How do you grip a protein surface where acidic side chains, exposed backbone and small hydrophobic patches lie side by side? Each asks for different chemistry, and any polar group that a binder covers must be compensated for the water it loses. That was the problem posed by this site on an acetyltransferase from Paenibacillus.

Here was the target: MSLRKRLVIVGAGVLGKQVWCWANDTPCNSKDWDSVVFINDEIENAQKELYNSNIPGLIISTIDDYAPQCNDVCICAIVQPKRKLNVVEQLEKEGAEFINIFHPTAIIGKGCRLGTGIILCPYTVLTVNVTLGSHVIVDIASSIGHDSKIGEGVTIDSHCDITGYCEIQRGSFIGAGTSVLPNSIVEENAEVCAGSVVLKKVRANRMVIGNPAYYVDKKVLEYK

And here was the starting design, a 63-residue minibinder: SLLERRLAANMEQAQLHAERISKAVANGETSVNGVPLEEQVKRLERTLKAIEKIVEDMEKAAQ

Every structure and every effect on binding that I describe was a computational prediction, with nothing measured.

## Trial 1: R6K

The first substitution, R6K, replaced an arginine on binder helix 1 that formed a salt bridge with target E44. Due to R6K, the predicted interaction was severely undermined. The variant had no reliable pose, so the starting design remained the current lead. Lysine kept the charge, which suggested that arginine's reach or hydrogen-bonding geometry mattered in this setting.

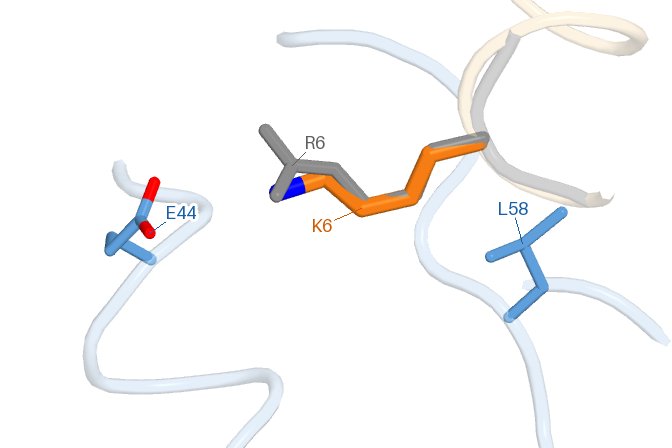
R6K overlaid on the earlier pose near target E44 and L58, with the old side chain gray, the new one orange and target residues blue. Only one of the repeated predictions is pictured each time, with dashes for its possible hydrogen bonds; only those that persist from model to model count as bonds in the text.

## Trial 2: R6Q+E12K+L16A+R46I

Here four binder residues changed together. R6 had paired with target E44, E12 with the target's own R6 and Q69, and R46 with target D65, while L16 lay against target A67 and Q69. Following these substitutions, the binder was predicted to bind far more weakly and could not be placed with confidence. Removing three salt bridges was a plausible cause, though I couldn't blame any one change.

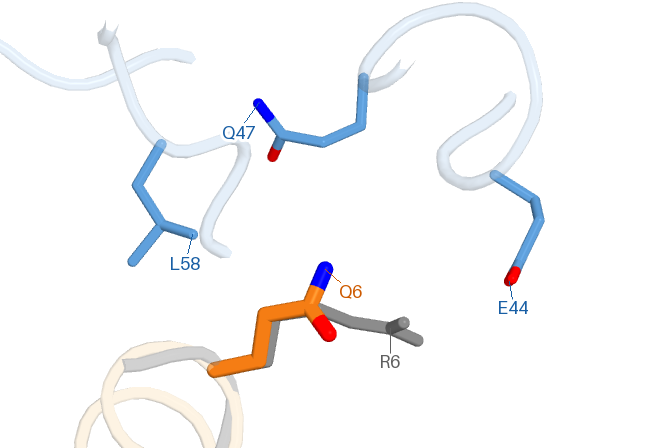
R6Q overlaid on the earlier pose, with target E44, Q47 and L58.

## Trial 3: N33R

In the binder's loop, N33 rested on target E94 and hydrogen-bonded to its backbone. Versus the current lead, the N33R variant was predicted to be about an equally good binder, and it was not kept. Arginine made the same contacts without forming a salt bridge, so its charge apparently added little.

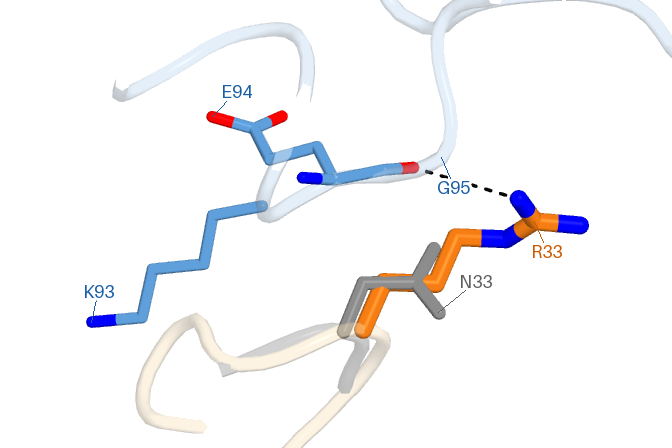
N33R beside target K93, E94 and G95.

## Trial 4: E12A

E12A removed the binder carboxylate that formed a salt bridge with target R6 and a hydrogen bond with target Q69. If I had to sum up its predicted effect in a word, it'd be worse, and by a wide margin. No trustworthy pose emerged, probably because a methyl group could replace neither polar interaction.

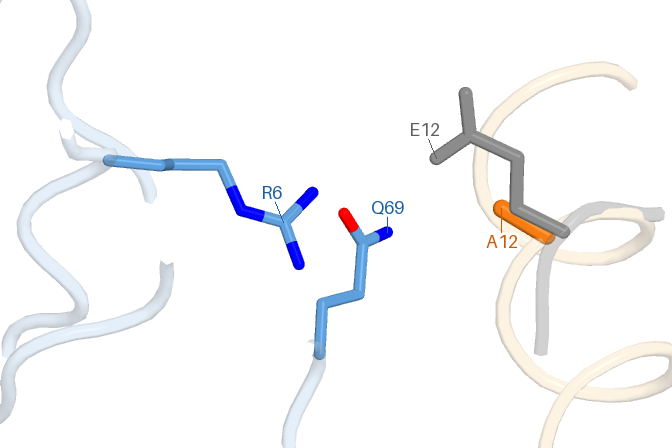
E12A overlaid on the earlier pose, with target R6 and Q69.

## Trial 5: Q40R

On binder helix 2, Q40 had no lasting contact with the target. I'd flag Q40R as probably tighter than the current lead, going by the prediction, and it was carried forward. The new arginine formed a salt bridge with target E94, a likely source of the gain. Nearby, binder R20 moved its backbone hydrogen bond from target P68 to E94, while binder N33 let go of E94.

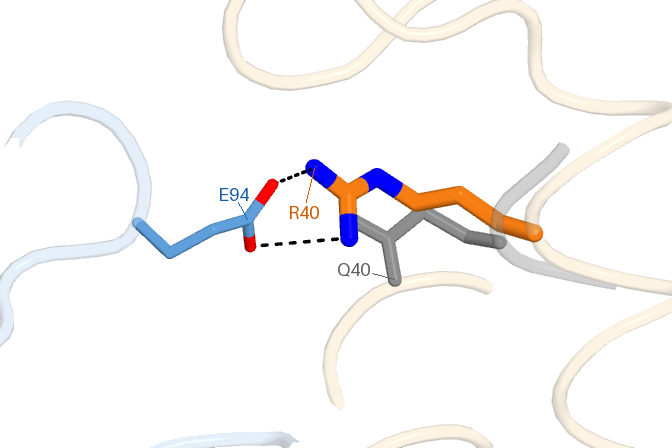
Q40R with target E94.

## Trial 6: A9G+E12Q+Q13F+R43K

Before these substitutions, binder A9 sat on target I60, E12 hydrogen-bonded to target Q69, Q13 to the backbone of target A67, and R43 engaged target D65 and E94. Due to the four changes, the modelled interaction was badly undermined, leaving no dependable pose. Glycine may have loosened the helix, and phenylalanine could not supply glutamine's hydrogen bond, but the effects were inseparable.

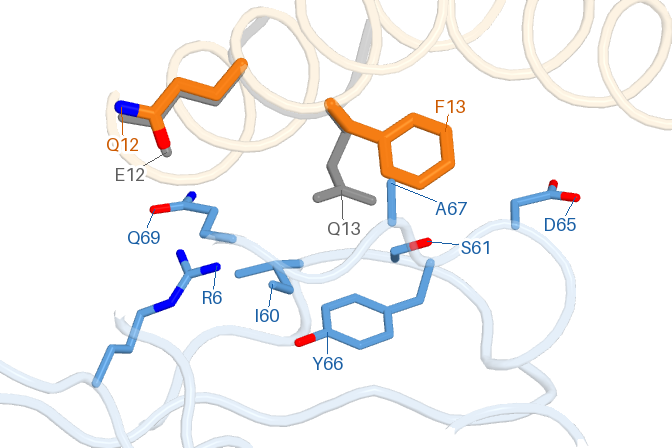
Q13F and E12Q overlaid on the earlier pose, with target residues including R6, I60, A67 and Q69.

## Trial 7: R5Y+R6V+Q13E+R20T

This set ran along binder helix 1, where R5 contacted target Y51 and L58, R6 paired with target E44, Q13 held target A67, and R20 engaged target E94. Following the substitutions, the binder was expected to bind much more weakly, and its position was uncertain. Losing three arginines while adding a glutamate plausibly suited this acidic surface poorly.

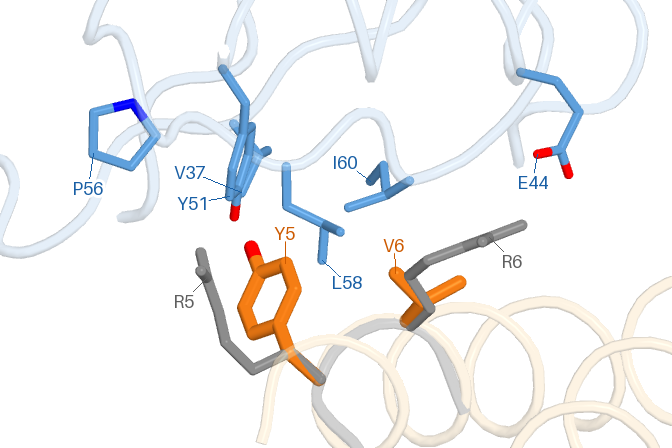
R5Y and R6V overlaid on the earlier pose, with target residues including E44, Y51, P56 and L58.

## Trial 8: R6K

R6K returned, now alongside R40, with binder R6 still paired to target E44. Versus the current lead, this variant was computed to be the weaker binder. This time there was a pose to inspect: lysine lay against target L58 without the salt bridge, and binder L2 lost target Q47. Those losses apparently outweighed a restored bridge between binder E12 and target R6.

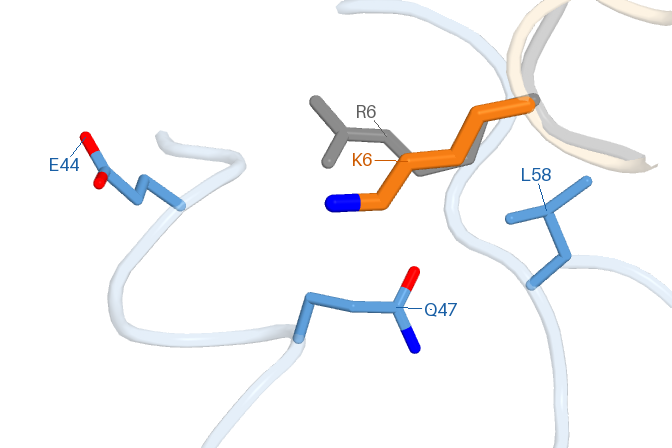
R6K with target E44, Q47 and L58.

## Trial 9: N10Y+E12R+Q13L+L16H

In the middle of binder helix 1, N10 only grazed target I60, while E12, Q13 and L16 between them covered target A67 and Q69. My one-word summary of the prediction would be worse, and greatly so. No convincing complex emerged. Placing arginine near target R6 and removing the Q13 hydrogen bond were both reasonable suspects.

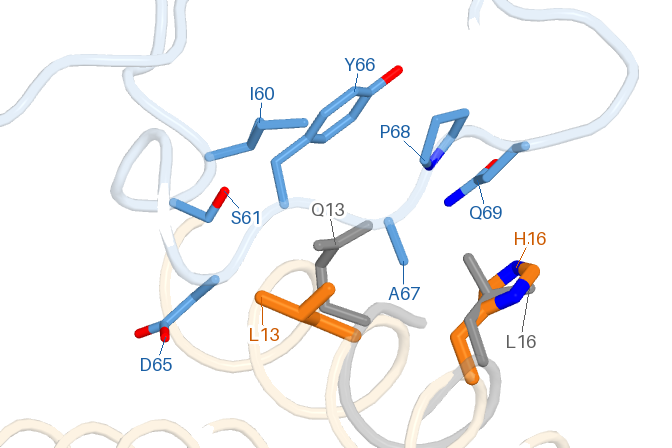
Q13L and L16H with target residues including I60, S61, A67 and Q69.

## Trial 10: R5M

Binder R5 hydrogen-bonded to target Y51 and leaned on target L58. I'd flag R5M as probably indistinguishable from the current lead in predicted binding, so arginine stayed. Methionine kept the L58 contact without the hydrogen bond, and binder E12 regained its bridge to target R6. Nonpolar contact may have been this position's main job.

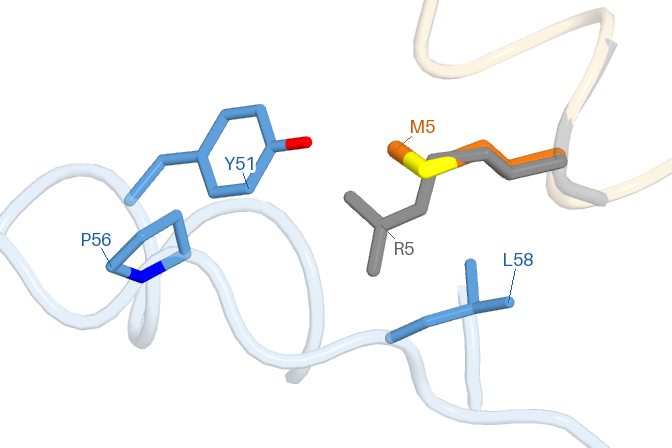
R5M with target Y51, P56 and L58.

## Trial 11: R20I

Binder R20 held target E94 through both a salt bridge and a backbone hydrogen bond. Due to R20I, the predicted interaction was reinforced, and this variant became the current lead. Isoleucine merely brushed target A67, which hardly explained the gain. The benefit may have been indirect, since binder N33 and V35 settled against target E94 and binder E12 paired again with target R6.

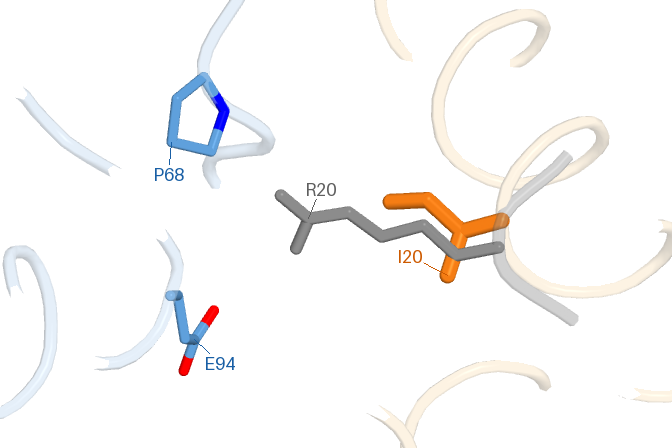
R20I with target P68 and E94.

## Trial 12: Q13M

Binder Q13 lay against target A67 and hydrogen-bonded to its backbone. Following Q13M, the binder was predicted to hold the target far more weakly, with no credible pose. Methionine is close to glutamine in size, so the missing amide was the likely reason.

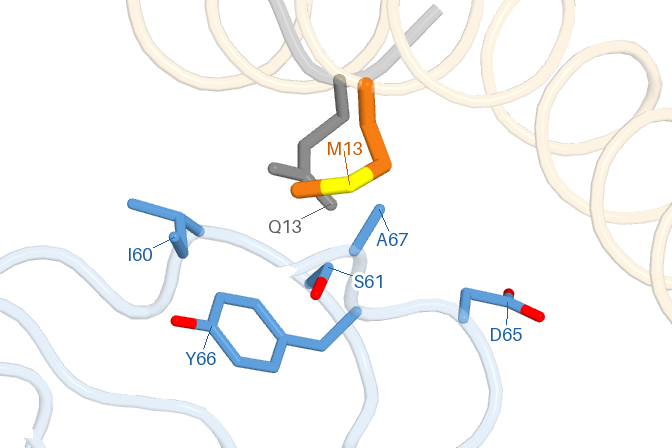
Q13M with target I60, S61, D65, Y66 and A67.

## Trial 13: L16R

Binder L16 covered target A67 and Q69. Versus the current lead, the L16R variant was modelled as the weaker binder. Arginine contacted target A67 and P68 and hydrogen-bonded to the P68 backbone, but left Q69. Binder R40 also lost its bridge to target E94. These losses perhaps outweighed both the new bond and relief of a like-charge approach between binder E39 and target D65.

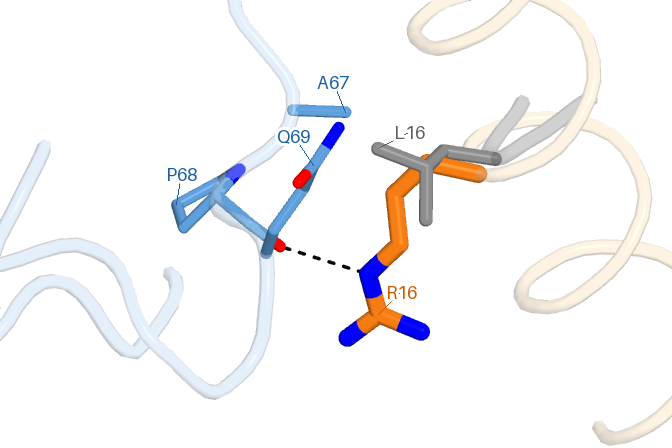
L16R with target A67, P68 and Q69.

## Trial 14: R6M+N10H+L16V+A50T

By now, binder R6 rested on target L58 without its E44 salt bridge. Binder L16 still covered target A67 and Q69, while N10 and A50 had no steady partners. In a word, the prediction for this set was better, and all four substitutions were kept.

H10 lay against target I60 and hydrogen-bonded to the backbone of I59 and I60. M6 met target Q47, V16 preserved leucine's contacts, and T50 grazed target I43. Elsewhere, binder Q13 reached target S61 and binder K53 paired with target E44, although R40 lost its salt bridge. Histidine's bonds were an attractive explanation, and K53 may have made arginine unnecessary at position 6, but no substitution was tested alone.

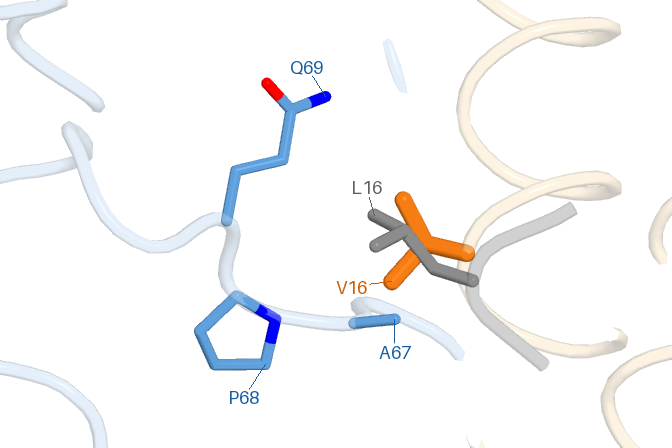
L16V with target A67, P68 and Q69.

## Trial 15: Q13M

Q13M was tried again, now that binder Q13 touched target I60 and S61 as well as bonding to the A67 backbone. I'd flag it as probably looser than the current lead, according to the prediction. Methionine fitted against target S61 and Y66, and binder R43 gained a bond to the Y66 backbone. However, the A67 bond vanished, as did binder H10's bond to target I60 and binder E12's polar links to target R6 and Q69. Glutamine seemed to support a wider network.

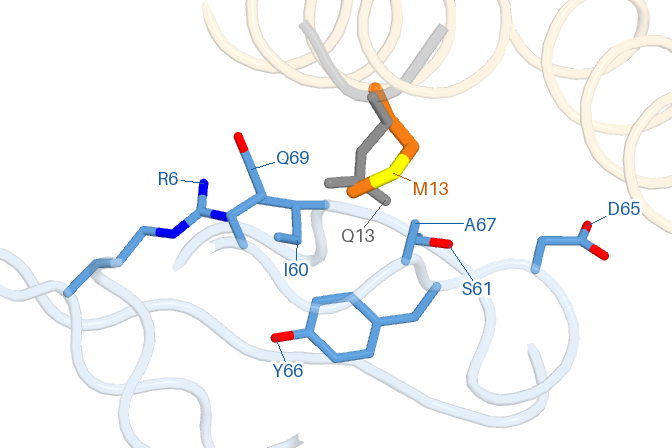
Q13M with target residues including R6, I60, S61, Y66, A67 and Q69.

## What the predictions favored

The best design came from trial 14 and carried R6M+N10H+L16V+R20I+Q40R+A50T. It had a confidently modelled interface and was predicted to bind far better than the start.

Its sequence was: SLLERMLAAHMEQAQVHAEIISKAVANGETSVNGVPLEERVKRLERTLKTIEKIVEDMEKAAQ

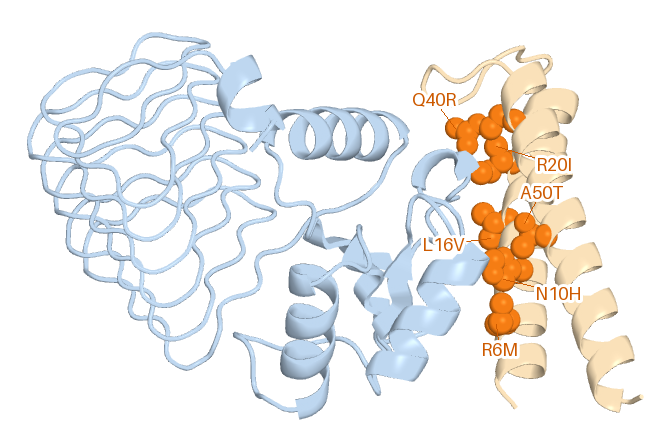
The final complex, with the target pale blue, the binder pale orange and side chains that differ from the start as orange spheres.

So what did this target want? The predictions favored a polar core on binder helix 1: glutamate at 12 for target R6 and Q69, glutamine at 13 for the target A67 backbone and, less certainly, histidine at 10 for the backbone of target I59 and I60. Around it, nonpolar binder residues at 2, 6, 9 and 16 covered target Q47, Y51, I60 and A67, while position 5 accepted arginine or methionine against target L58.

On binder helix 2, R43, R46 and K53 met target E94, D65 and E44, respectively, though none was tested alone. Arginine at 40 and isoleucine at 20 each improved predicted binding when introduced, yet neither held a firm contact in the final complex.

The predictions argued against stripping the polar groups from binder positions 12 and 13, putting arginine at 16, or treating lysine as a stand-in for arginine at 6. Even on this acidic surface, positive charge appeared to help only in particular places.